# Mutating a minibinder against a Fodinicurvata Tat pathway signal sequence domain protein

The target is a Tat pathway signal sequence domain protein from Fodinicurvata, or possibly one domain of it: MKRNKLLAMALSGLVTGGLAMSAAAQDDMEEAAPAEGVTLELNKLEQVDQTCRAYMLFKNDSGSDFDQFRLDLVLFDAEGVISRRIAIEAAPLETGRSTVKFFDFSEQQCADIDRMLVNGVSPCADASGEREDCADILELANRTEVEFYQ

The starting binder has 91 residues and three helices: SLAFTRSMLNRAALMISIAAQIVALAAKEDEGKASKEEEERLRKLIERLERIHRRFVEAIEEHREGIPPKLLRAMINFAKGVKTFLKIAQQ

The site has two parts. The target's helical N-terminal region offers a hydrophobic surface, including L7, L11, L14 and M21, to binder helices 1 and 3. Its strands and loops present a charged patch, including D114, R115, E145 and E147, to binder helices 1 and 2.

All structures and outcomes here are computed predictions, with no experiment behind them. Each trial mutates the running best, which is initially the starting design.

## Trial 1: K70A

Binder K70, on helix 3, only grazes target A24. Versus the running best, K70A is predicted to be about as good a binder and is not kept. Alanine grazes the same residue, suggesting that the long lysine adds little.

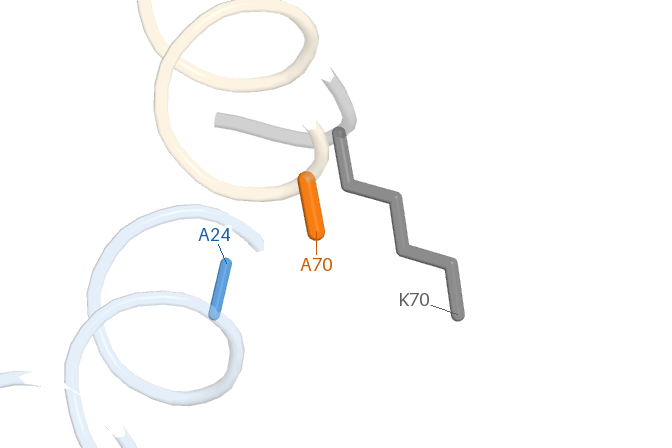
K70A beside target A24, with the old side chain gray, the new one orange and target residues blue. Here and below, any dashes link polar atoms that lie close in one sampled model; the discussion ignores those that don't recur across predictions.

## Trial 2: F85W

Binder F85, on helix 3, rests against target L7, A10 and L14. Owing to F85W, the modelled complex weakens, so phenylalanine stays. Tryptophan keeps those partners and hydrogen-bonds to the L7 backbone, but binder V23 loses target L11 and binder D30 loses its salt bridge to target R3. The larger ring may displace the target helix.

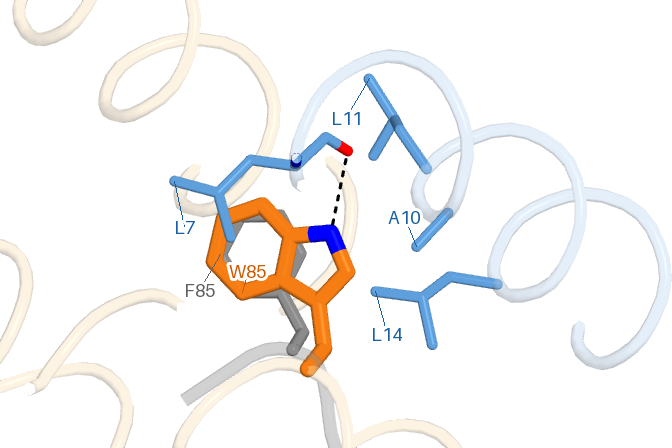
F85W with target L7, A10, L11 and L14, the old binder overlaid on the new pose.

## Trial 3: R11P

Binder R11, on helix 1, forms a salt bridge with target E147. Following R11P, the complex is predicted to be less stable, and the mutation is dropped. Proline makes no lasting contact, and binder R41 loses its bridge to target E145. Besides removing a charge, proline lacks the backbone NH a helix needs, so it probably strains helix 1.

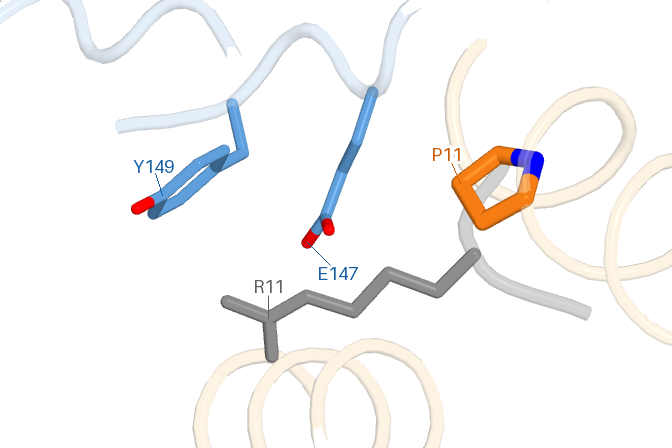
R11P with target E147 and Y149.

## Trial 4: G81F

Binder G81, on helix 3, scarcely reaches target L14. The G81F variant's predicted engagement remains steady, so glycine stays. The ring lies against target G13, L14 and G17, while binder F85 loses target L14. One contact may simply replace another.

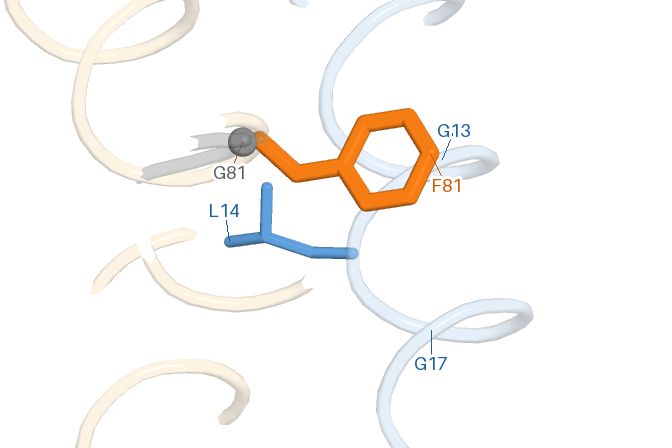
G81F with target G13, L14 and G17.

## Trial 5: A20V

Binder A20, on helix 1, sits against target L11. Of the running best and the A20V variant, neither is predicted to bind better, and alanine stays. Valine meets the same leucine, so its extra bulk seems tolerated but unnecessary.

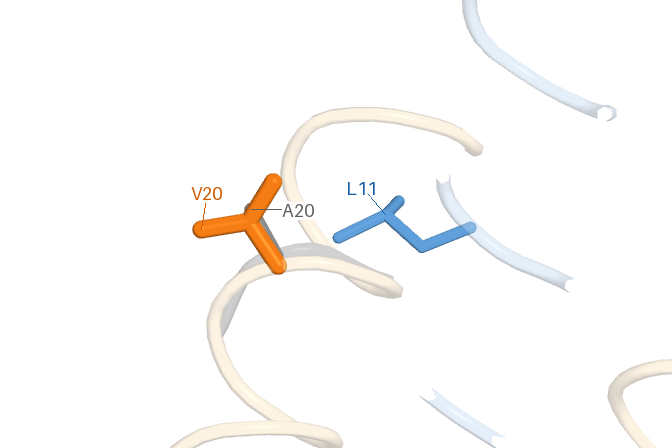
A20V with target L11.

## Trial 6: V82L+A89Q

On binder helix 3, V82 contacts target L14, and the A89 backbone hydrogen-bonds to target R3. Versus the running best, V82L+A89Q is predicted to be the weaker binder and is discarded. Both contacts persist and Q89 reaches target L7, but binder R48 loses hydrogen bonds to the backbone of target I113 and D114. Those losses may matter, though neither mutation can be singled out.

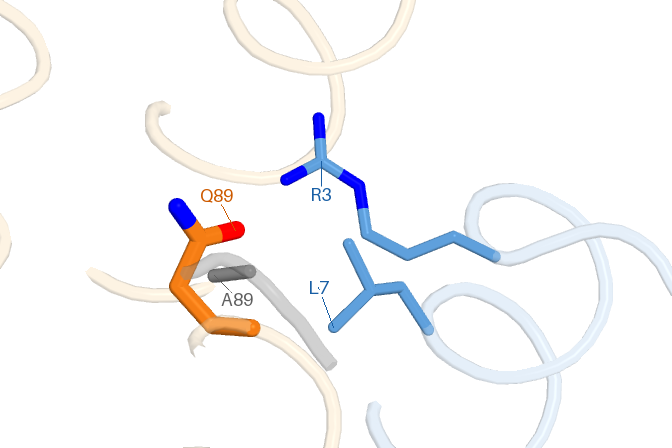
A89Q with target R3 and L7.

## Trial 7: S7D

Binder S7, on helix 1, brushes target Y149. Owing to S7D, the modelled complex strengthens, and this variant becomes the running best. Aspartate settles against Y149, and that fuller contact is the likely source of the gain.

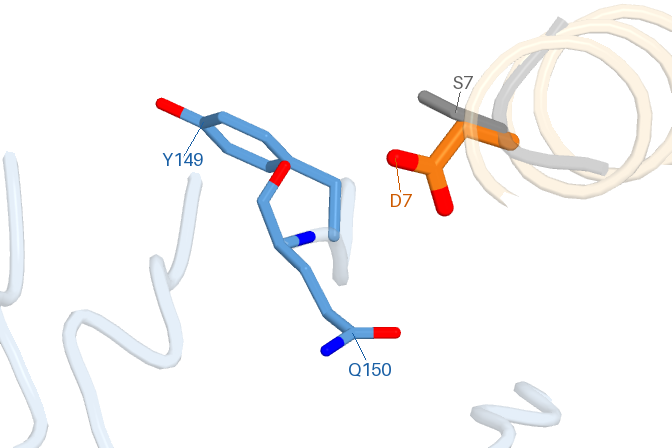
S7D with target Y149 and Q150.

## Trial 8: A27E+R55H

Binder A27, on helix 1, lightly touches target N4. Binder R55, on helix 2, forms salt bridges with target D114 and E147 but presses against the positive target R115. Following A27E+R55H, the complex is predicted to be more stable, and both mutations carry forward.

E27 still hardly reaches N4. H55 lies against R115 and E147 and hydrogen-bonds to the latter, while binder A3 gains target Q150 and binder I52 gains target E147. A mostly neutral histidine plausibly relieves repulsion from R115, but the pair shares the credit.

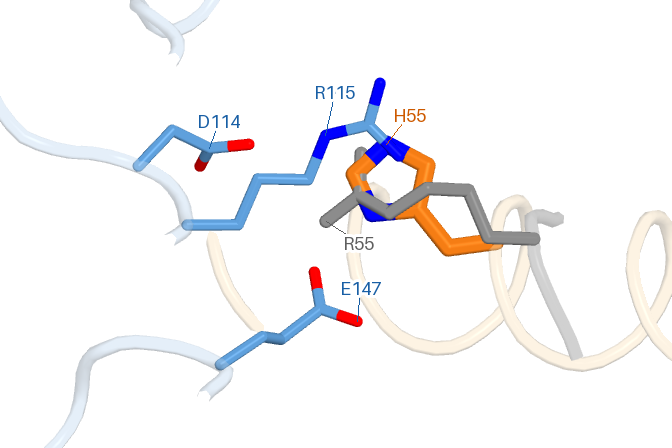
R55H with target D114, R115 and E147.

## Trial 9: F85Q

Binder F85 now contacts target L7, A10, L11 and L14. The F85Q variant's engagement is expected to remain steady, and the running best is unchanged. Glutamine lies against L7, A10 and L14 and hydrogen-bonds to the backbone of L7 and L11. Taken with F85W, this suggests that fit matters more here than aromaticity.

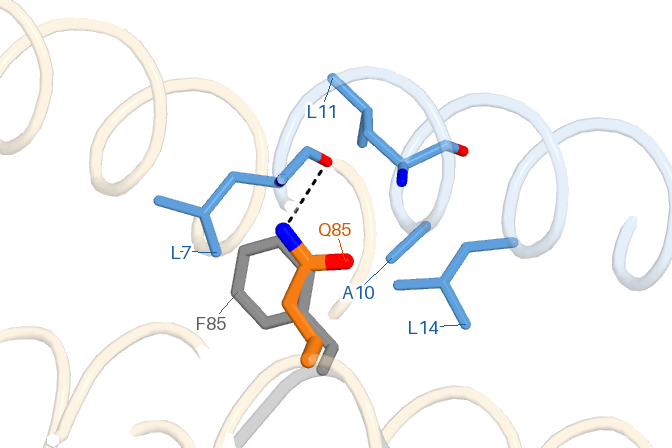
F85Q with target L7, A10, L11 and L14.

## Trial 10: R41E

Binder R41, on helix 2, makes a salt bridge with target E145. Of the running best and the R41E variant, the better predicted binder is by far the running best, which stands. Glutamate finds no stable partner, and binder A3 and D7 lose their contacts at the target's C-terminus. Reversing the charge probably turns attraction into repulsion and shifts the interface.

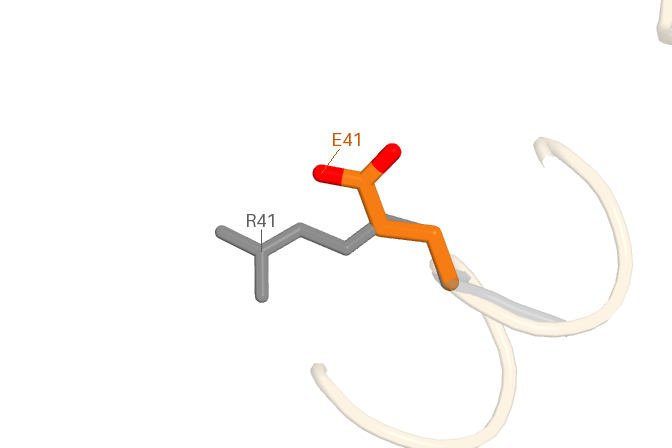
R41E, the old binder overlaid on the new pose, with no target residue near enough to draw.

## Trial 11: R6K+H55R

Binder R6, on helix 1, lies against target E139 and forms a salt bridge with it, while binder H55 contacts target R115 and E147. Versus the running best, R6K+H55R is predicted to bind more weakly and is set aside. K6 keeps the bridge but loses the packing. R55 regains its salt bridges along with its closeness to target R115. Repulsion again fits, although R6K could also contribute.

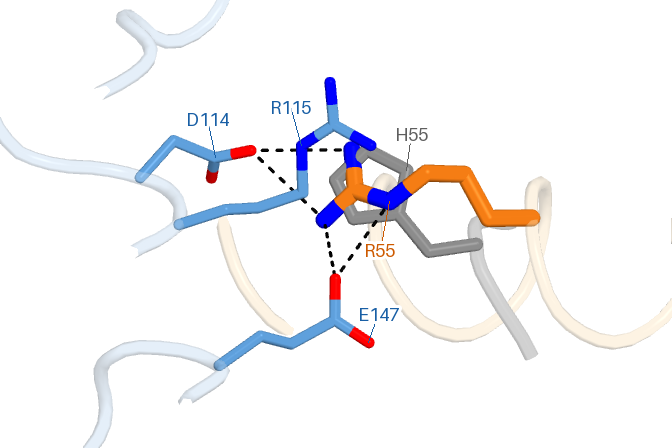
H55R with target D114, R115 and E147.

## Trial 12: N10F

Binder N10, on helix 1, hydrogen-bonds to the backbone of target L140. Owing to N10F, the modelled complex weakens greatly, so asparagine stays. Phenylalanine holds no consistent contact, and binder R6 loses target E139. The ring cannot replace the amide's hydrogen bond and may be too large for the space.

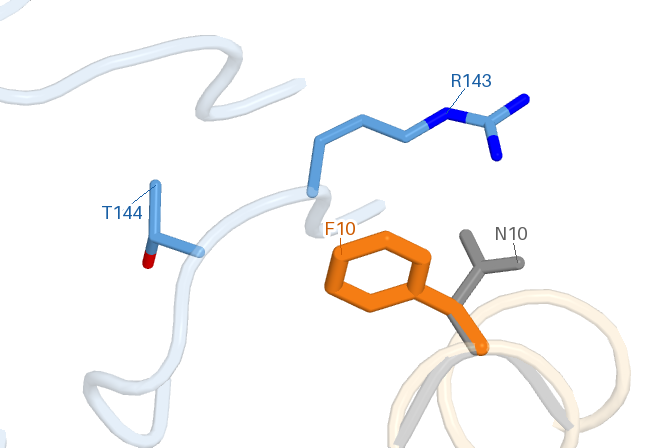
N10F with target R143 and T144, the old binder overlaid on the new pose.

## Trial 13: D7T

Binder D7 rests on target Y149 and, in the running best, also hydrogen-bonds to the backbone of target Q150. Following D7T, the complex is predicted to be less stable, and aspartate is retained. Threonine keeps Y149 but loses the hydrogen bond, and binder A3 loses Q150. The carboxylate seems to suit this spot better than the hydroxyl of serine or threonine.

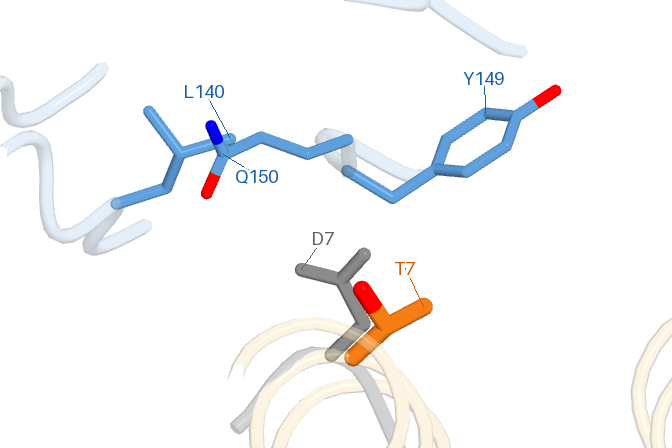
D7T with target L140, Y149 and Q150.

## Trial 14: A3F+R48W

Binder A3, on helix 1, touches target Q150. Binder R48, on helix 2, hydrogen-bonds to the backbone of target D114 and E145, forms a salt bridge with D114 and lies along E145. The A3F+R48W variant's predicted engagement fades sharply, and it is dropped. Neither aromatic residue keeps a steady contact, and binder R6 loses target E139. Removing the arginine's polar network is a plausible cause, but the two effects cannot be separated.

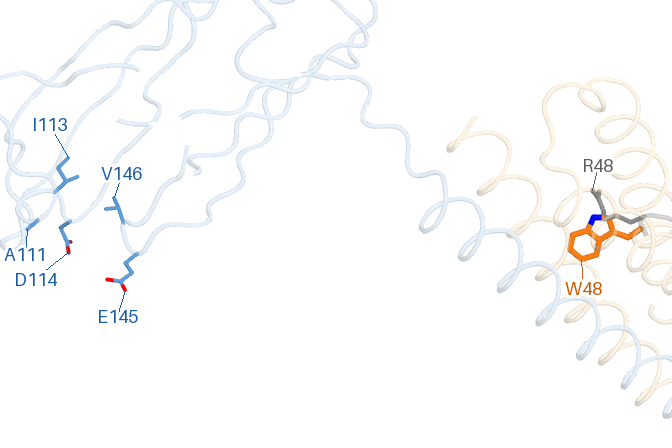
R48W with target A111, I113, D114, E145 and V146.

## Trial 15: R6F+I88M

Binder R6 pairs with target E139, and binder I88, on helix 3, contacts target L6 and L7. Of the running best and R6F+I88M, the running best is predicted to bind far better and remains in place. F6 meets target M29 instead of E139, and M88 keeps only target L6. Binder D7 and N10 also lose their hydrogen bonds to the target backbone. These polar losses may explain the drop, with either mutation or both responsible.

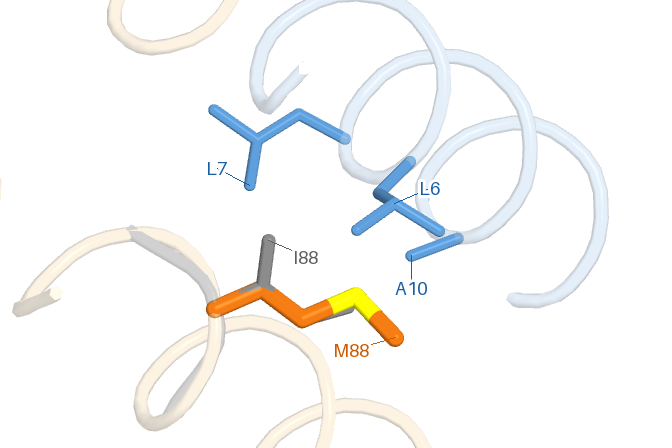
I88M with target L6, L7 and A10, the old binder overlaid on the new pose.

## Trial 16: L2Y

Binder L2, at the start of helix 1, contacts target M29 and A32. Versus the running best, L2Y is predicted to be the stronger binder and replaces it. Tyrosine keeps both partners, adds target A33, P34 and E139, and hydrogen-bonds to E139. Binder R6 trades target E139 for target M29, L140 and the L138 backbone. The ring probably extends the hydrophobic contact while its hydroxyl reaches the acid, linking the two parts of the site.

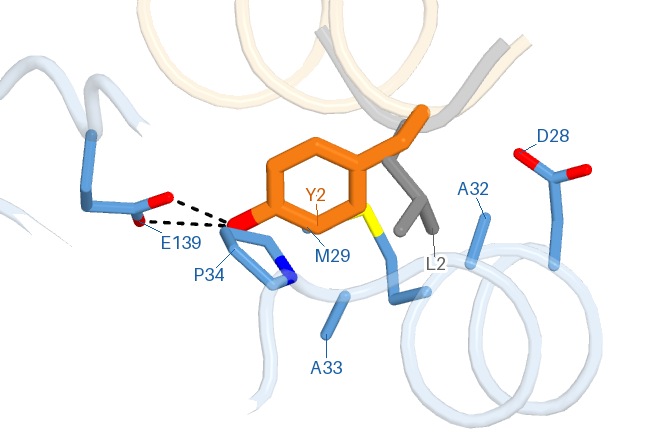
L2Y with target D28, M29, A32, A33, P34 and E139.

## The final design: L2Y+S7D+A27E+R55H

The overall best has a confidently modelled interface and is predicted to bind far better than the start: SYAFTRDMLNRAALMISIAAQIVALAEKEDEGKASKEEEERLRKLIERLERIHRHFVEAIEEHREGIPPKLLRAMINFAKGVKTFLKIAQQ

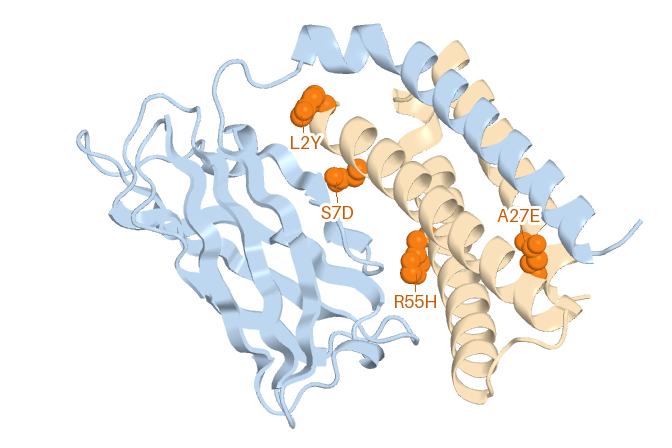
The whole final complex, target pale blue and binder pale orange, with side chains that differ from the start as orange spheres.

## What this target wants from a binder

On binder helix 1, the predictions favor tyrosine at 2 for combined packing and hydrogen bonding, aspartate at 7 beside the target's C-terminus, and asparagine at 10 for the backbone of target L140.

At the charged patch, they favor binder arginines at 11 and 41, facing target E147 and E145. Arginines at binder 6 and 48 and histidine at 55, beside target R115, also look preferable, although that evidence comes from paired mutations. Binder E27 arrives with H55, so its own value is unknown.

Along the target's helical region, hydrophobic binder residues such as I16, V23, F78, V82, F85 and I88 supply the packing, with glutamine tolerated at 85. Extra bulk at binder 20 or 81 brings no predicted gain.

The predictions argue against tryptophan at binder 85, proline at 11, an acid at 41, and aromatic rings in place of the polar side chains that grip the target's acids and backbone.